Client: Which surface of the target does the binder cover?

Consultant: Mostly strands, plus adjoining loops and part of a helix, on a DUF2958 domain-containing protein from Gammaproteobacteria. All structures and binding effects here are model predictions, and experiments might disagree.

Client: The target sequence is: MPAINLAALRNFIPAGELAVIRSCVAGEEGAYFRAKLIEFSERVQTMPKIYEQHGLGTAAVAHLRYFRGDSAWYVIERDTSNEQLQAFGMAALGGYEPELGYINLAELIAAGVELDLHFSPTRLDALEALAA

The starting nanobody, numbered sequentially rather than by an antibody scheme, is: EVQLVESGGGVVQPGGSLRLSCAASGFPFSRFAMSWVRQAPGKGPEWVSRIRFDGSRTYYADSVKGRFTISRDNSKNTLYLQMNSLRPEDTALYYCARWDISFGEYDSSSQGTLVTVSS

Here is the predicted structure of the unmutated complex.
Amino acid sequence: MPAINLAALRNFIPAGELAVIRSCVAGEEGAYFRAKLIEFSERVQTMPKIYEQHGLGTAAVAHLRYFRGDSAWYVIERDTSNEQLQAFGMAALGGYEPELGYINLAELIAAGVELDLHFSPTRLDALEALAA
Amino acid sequence: EVQLVESGGGVVQPGGSLRLSCAASGFPFSRFAMSWVRQAPGKGPEWVSRIRFDGSRTYYADSVKGRFTISRDNSKNTLYLQMNSLRPEDTALYYCARWDISFGEYDSSSQGTLVTVSS
């Protein structure tokens, strides 16, 4: 059965955001937030590792979205093989053309980005950031 | 450890050509966008060119468009800059840099190779 894996989530959800979600589990909307923790626990453990979507171009699937202001970052492949959390993905910085490349998730999280709890796995060519 | 080691610099007459290479190790090179940057004597750094991680798209500063070509061979972890129709104002220290797309900045660079264009 699906289960919450806090150890896995801590690498992908900012600590403050995770604390808020966990406090909401005890409240009136607890079932919704528990379902989100289960959903993202599975996602971060099962999404593609580095190189697993090689050759797919814009048919590659983004599994996580982070945002801050007008900017968003999409994670396509996780790279958790060292102490620094990294990923292959897309950066859609406000006012600029989206760019594919390597993302330092630890630096993003330290800079105060938020994980989008409403984001479902989506092909890159279906994202509005690439509609242009 | 990230390592970027460039080569191919030297002295060349105006109108000549040079090909720079940058050998990469210690990171998944085929997942990073890469750039060439130059610094002329007494001046600040000037971005020259950038290439997408898979080589599918290239970008050039206006000052080098049509004369320089950036390329990469991901099977050899090597970045290249073909410089044609060289001019005295191209004289500079050229180095390669790894592009971090998180905030659109370089996070590692090589030491540089000198290109001198003079008669």

The first trial makes binder mutations Pro28Ile, Phe32Gly, Arg50Ser and Ile101Val. Pro28 and Phe32 touch target Tyr102, Arg50 forms a salt bridge with target Glu99, and Ile101 sits against target Met90, Ala91, Glu99, Leu100, Gly101 and Ile103. What outcome would you anticipate?

Consultant: A predicted decline in binding, with no reliable placement on the target. Losing a charge pair and some packing could explain it, but no single mutation can be blamed.

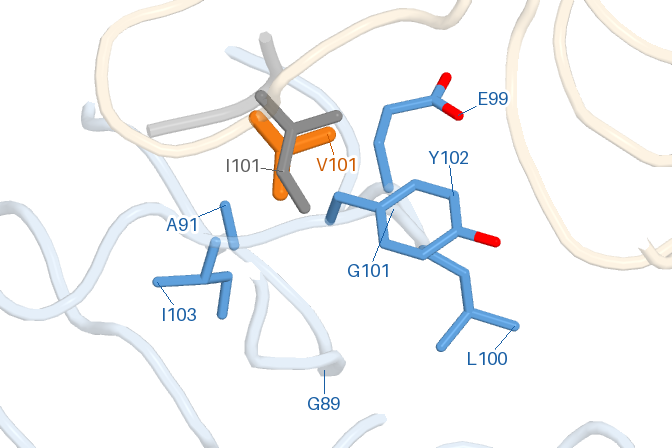
Binder Ile101Val, with the old side chain gray and the new one orange, beside target Ala91, Leu100 and Ile103 in blue. Only one of the repeated predictions is pictured each time, with dashes for its possible hydrogen bonds; only those that persist from model to model count as bonds in the text.

Client: Could Ile101Arg alone, at that same strand contact, give a tighter hold?

Consultant: No, a looser hold is predicted, and the binding arrangement is uncertain. A long, charged side chain probably suits this largely nonpolar patch poorly.

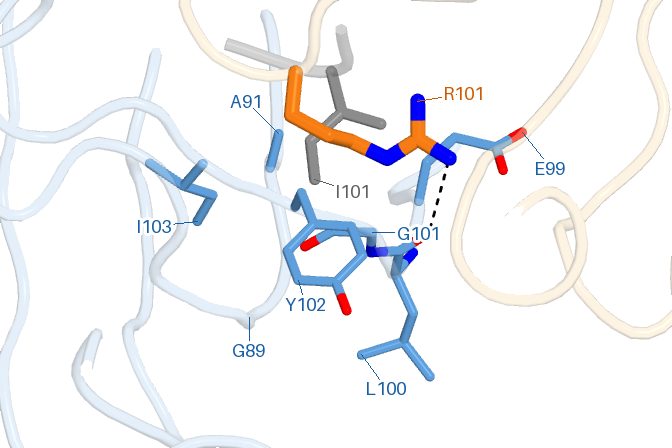
Binder Ile101Arg with target Ala91, Glu99 and Ile103.

Client: Binder Ser102 hydrogen-bonds through its backbone to target Trp73, and also bonds to the backbone of target Asn104. Is Ser102Pro deleterious?

Consultant: Yes, deleterious in the prediction, with no dependable complex. Proline lacks both a hydroxyl and a backbone NH, so it probably cannot keep those bonds.

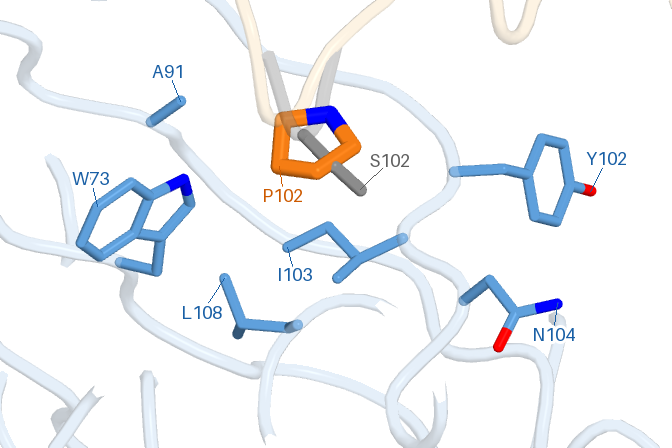
Binder Ser102Pro with target Trp73 and Asn104.

Client: Back at the binder isoleucine on the strands, how would you describe the impact of Ile101Phe?

Consultant: Negative, most likely, since the model cannot place it convincingly. Hydrophobicity alone seems insufficient, and a rigid ring may be too bulky.

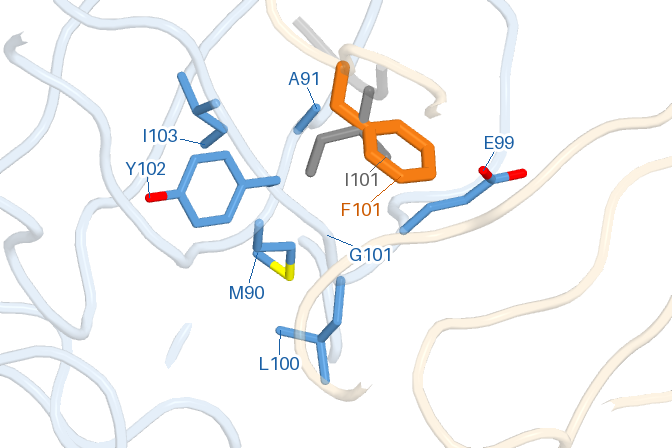
Binder Ile101Phe with target Met90, Ala91 and Ile103.

Client: Binder Ala33 grazes target Glu99, while binder Phe103 rests against target Trp73, Glu107, Leu108 and Ala111. What do Ala33Tyr, Ile101Phe, Ser102Asp and Phe103Tyr do together?

Consultant: They weaken predicted binding, leaving no trustworthy contacts. Ile101Phe is already unfavorable alone, and the aspartate may add repulsion near target Glu107.

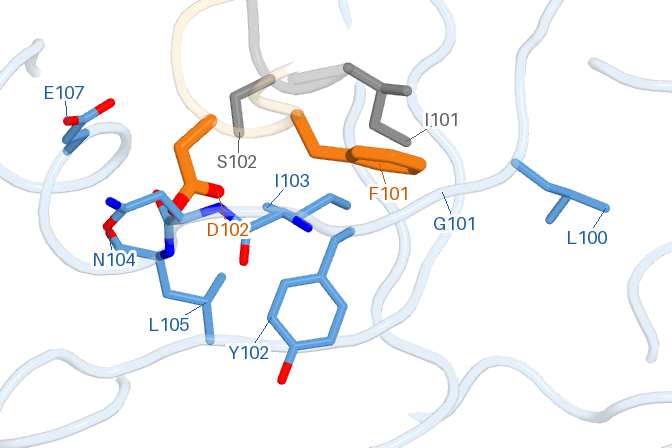
Binder Ile101Phe and Ser102Asp, overlaid on the earlier design's pose, with target Ile103, Asn104 and Glu107.

Client: Binder Arg31 touches target Ile50, Tyr51, Phe88 and Tyr102, with a salt bridge to target Glu77 and a backbone hydrogen bond to that Tyr102. Does Arg31Ala gain or lose affinity?

Consultant: It gains predicted affinity and replaces the starting design as the current lead. Alanine keeps only the packing against target Tyr102, so the contacts don't explain the gain. Perhaps confining and partly burying arginine costs more than its interactions repay.

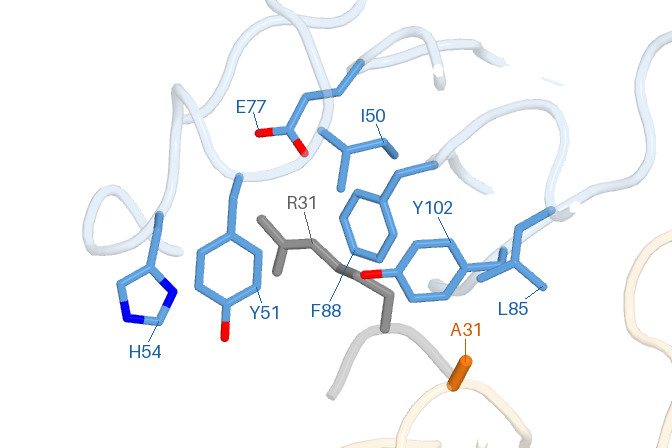
Binder Arg31Ala with target Tyr51, Glu77, Phe88 and Tyr102.

Client: With Ala31 carried forward, binder Ile101 touches target Ala91, Glu99, Gly101, Tyr102 and Ile103. What would you anticipate from Ile101Arg now?

Consultant: A steep predicted decline, again without a credible bound position. Burying a charge there probably remains costly.

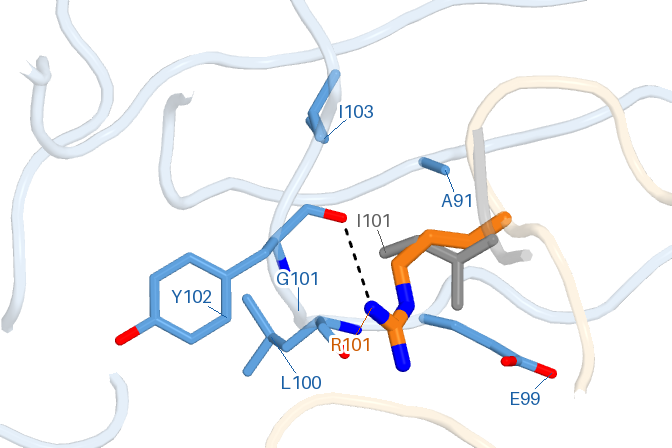
Binder Ile101Arg with target Ala91, Gly101 and Ile103.

Client: Binder Ala31 touches target Tyr102, and binder Gly104 skims target Leu93 and Tyr96. Beside Ile101, binder Ser102 retains its bonds and touches target Leu108. Could Ala31Leu, Ile101Tyr, Ser102Ala and Gly104Val tighten the hold?

Consultant: No, the computed hold is much looser, and the new contacts are unclear. An aromatic replacement for isoleucine and the missing serine hydroxyl are plausible causes, though neither is isolated.

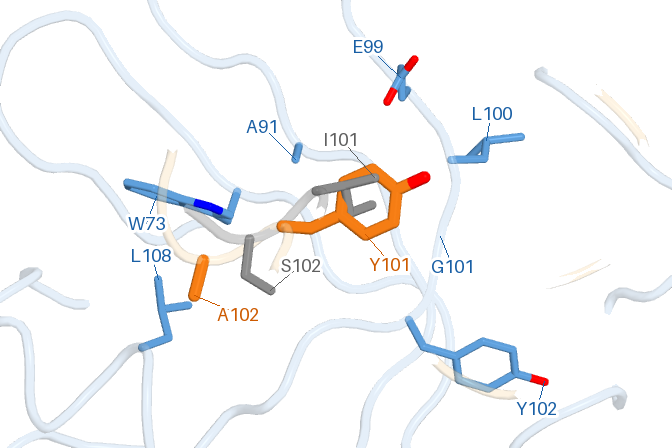
Binder Ile101Tyr and Ser102Ala with target Trp73, Ala91 and Leu108.

Client: Is Ser102Arg deleterious, given that serine's bonds to target Trp73 and Asn104?

Consultant: Yes, severely so in the model, which finds no convincing fit. Together with the proline result, this suggests the site needs a small hydrogen-bonding residue.

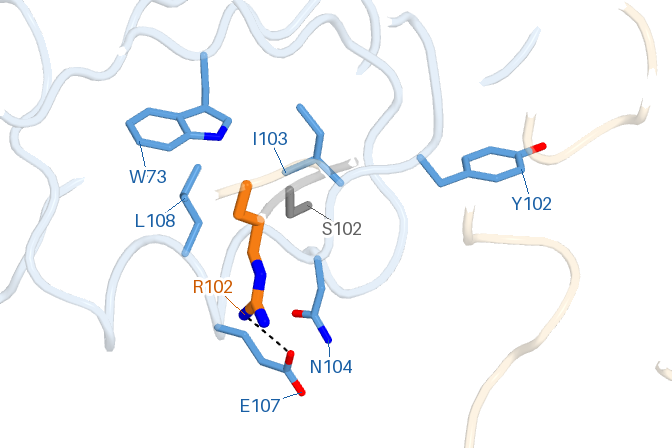
Binder Ser102Arg with target Trp73, Asn104 and Glu107.

Client: In the current lead, Pro28 has no steady partner, Arg52 brushes target Leu100, Tyr59 meets target Glu97, and Phe103 lies on the target helix. What is the impact of Pro28Arg, Arg52His, Tyr59Phe and Phe103Tyr?

Consultant: Strongly negative, most likely, with no reliable modelled complex. A hydroxyl may be unwelcome near target Leu108 and Ala111, but Phe103Tyr has not been separated from its companions.

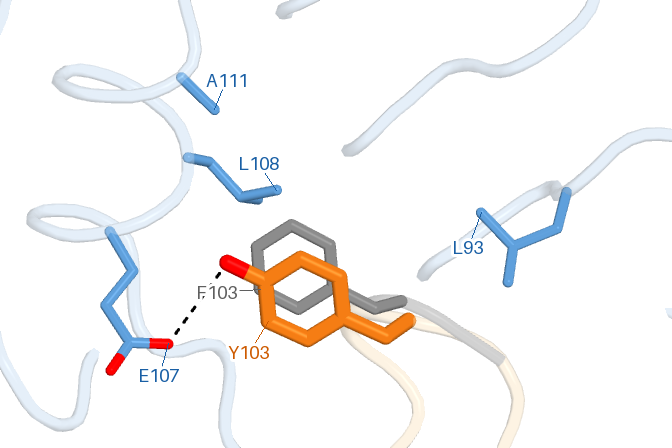
Binder Phe103Tyr with target Glu107, Leu108 and Ala111.

Client: Binder Phe53 lies against target Phe88, Leu100 and Gly101. What does Phe53Leu do alongside Arg52Pro, Tyr59Thr and Gly104Leu, at positions we've already discussed?

Consultant: The set greatly weakens predicted binding, and its placement is unresolved. Losing aromatic packing or distorting the loops could each contribute.

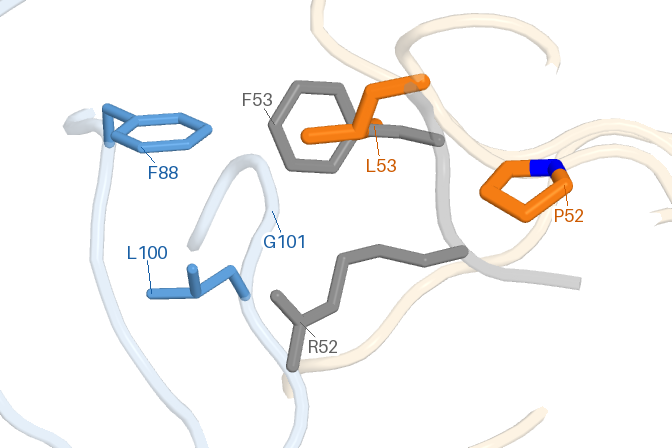
Binder Phe53Leu and Arg52Pro with target Phe88, Leu100 and Gly101.

Client: Binder Arg50 leans on target Glu99 and pairs with its charge. Tell me whether Arg50Pro gains or loses affinity.

Consultant: It loses a great deal of predicted affinity and has no clear binding mode. Proline cannot form the salt bridge and may also disrupt the nanobody's own strand.

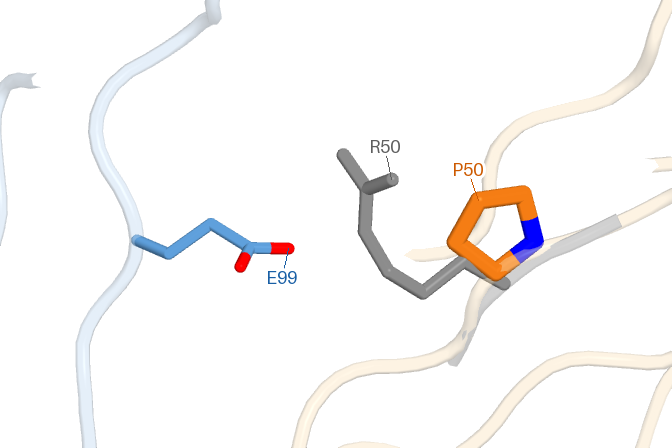
Binder Arg50Pro, overlaid on the earlier design's pose, with target Glu99.

Client: Binder Gly104 only skims target Leu93 and Tyr96. What would you anticipate from Gly104Ile alone?

Consultant: A sharp predicted decline, without a dependable structure. Such light contacts don't explain it. The loop may need glycine's flexibility or small size.

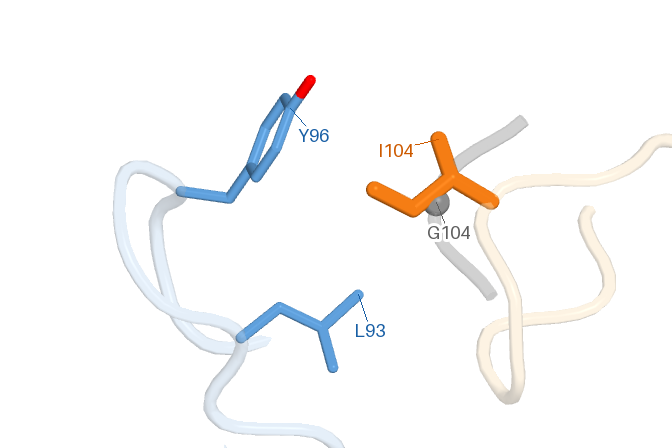
Binder Gly104Ile with target Leu93 and Tyr96.

Client: In the binder, Pro28 still lacks a partner, Ala31 touches target Tyr102, Phe53 covers the strands, and Arg57 grazes target Glu128. Could Pro28Tyr, Ala31Tyr, Phe53Thr and Arg57Lys give a tighter hold?

Consultant: Yes, a tighter predicted hold, and all four enter the current lead. Binder Tyr28 and Tyr31 both meet target Ile50 and Tyr51. Tyr31 also reaches target Phe88 and Tyr102 and hydrogen-bonds to target Glu77. Binder Lys57 and Arg52 form salt bridges with target Glu97, and binder Ile101 gains a backbone bond to target Tyr102.

These gains may outweigh binder Thr53's faint contact and binder Trp99's lost hydrogen bond to target Glu99, though no mutation earns the credit alone.

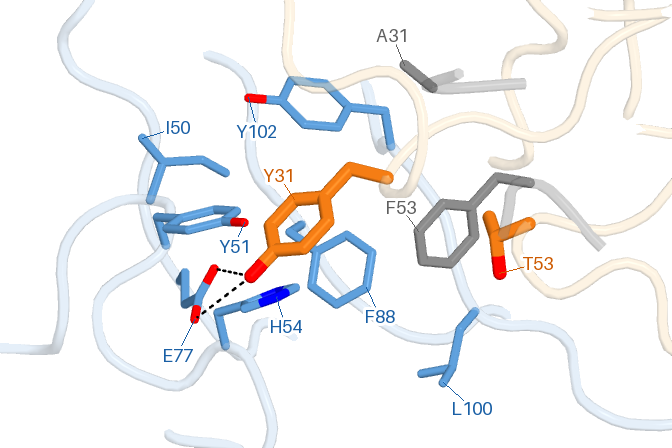
Binder Ala31Tyr and Phe53Thr with target Tyr51, Glu77, Phe88 and Leu100.

Client: Binder Asp100 sits near the like-charged target Glu107. Is Asp100Arg deleterious when combined with Tyr28Phe, Tyr31Pro and Ser102Ile, replacing those new tyrosines and the hydrogen-bonding serine?

Consultant: Yes, highly deleterious by prediction, with no trustworthy interface. Losing the Tyr31 and Ser102 interactions could swamp any charge benefit, so this says little about Asp100Arg itself.

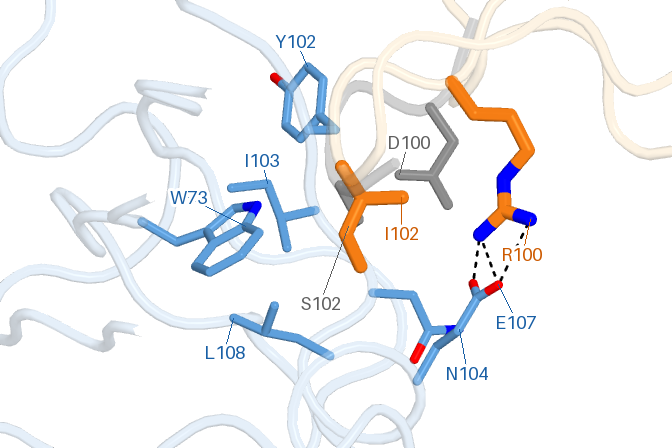
Binder Ser102Ile and Asp100Arg with target Trp73, Asn104 and Glu107.

Client: How would you describe the impact of Asp100Phe alone, at that same spot near target Glu107?

Consultant: Strongly positive, the model suggests, and it joins the current lead. Binder Phe100 lies against target Tyr102 and Asn104. Binder Ile101 gains a backbone bond to target Trp73, which binder Phe103 stops touching. Binder Glu105 trades its closeness to target Glu107 for a hydrogen bond to target Asn104. Relieved repulsion and added packing probably both help.

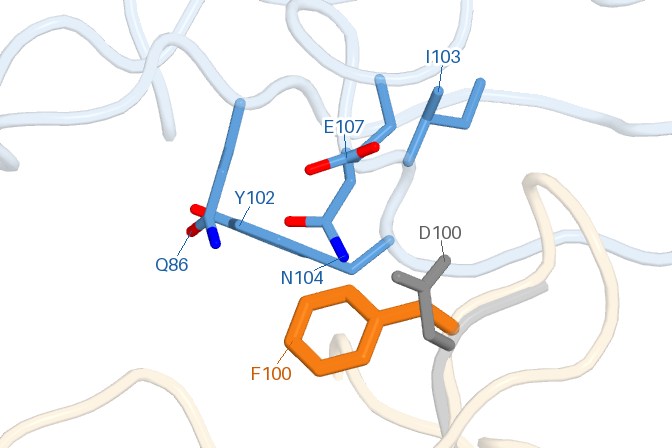
Binder Asp100Phe with target Tyr102, Asn104 and Glu107.

Client: Which design is best overall?

Consultant: That one, carrying Pro28Tyr, Arg31Tyr, Phe53Thr, Arg57Lys and Asp100Phe. It is predicted to bind far better than the start, with a confidently modelled interface.

Its sequence is: EVQLVESGGGVVQPGGSLRLSCAASGFYFSYFAMSWVRQAPGKGPEWVSRIRTDGSKTYYADSVKGRFTISRDNSKNTLYLQMNSLRPEDTALYYCARWFISFGEYDSSSQGTLVTVSS

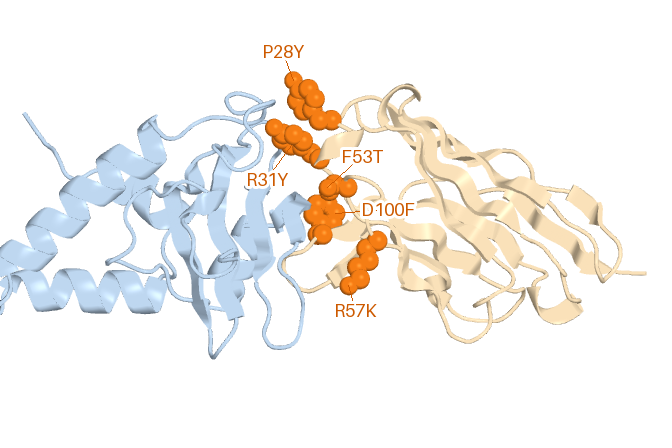
The final complex, with the target pale blue, the binder pale orange and side chains differing from the start as orange spheres.

Client: What does this target want from a binder?

Consultant: The predictions favor a binder loop with aromatic Phe100, aliphatic Ile101 on the strands, small polar Ser102 bonding to target Trp73 and Asn104, Phe103 on the helix, and glycine at 104. Around it, they favor binder tyrosines at 28 and 31 near target Tyr51, plus positive Arg50 and Lys57 facing target Glu99 and Glu97, although the tyrosines and lysine are supported only as part of a group.

They disfavor an acid at binder position 100, arginine at 31, arginine or an aromatic ring at 101, arginine at 102, bulk at 104, and proline at 50 or 102.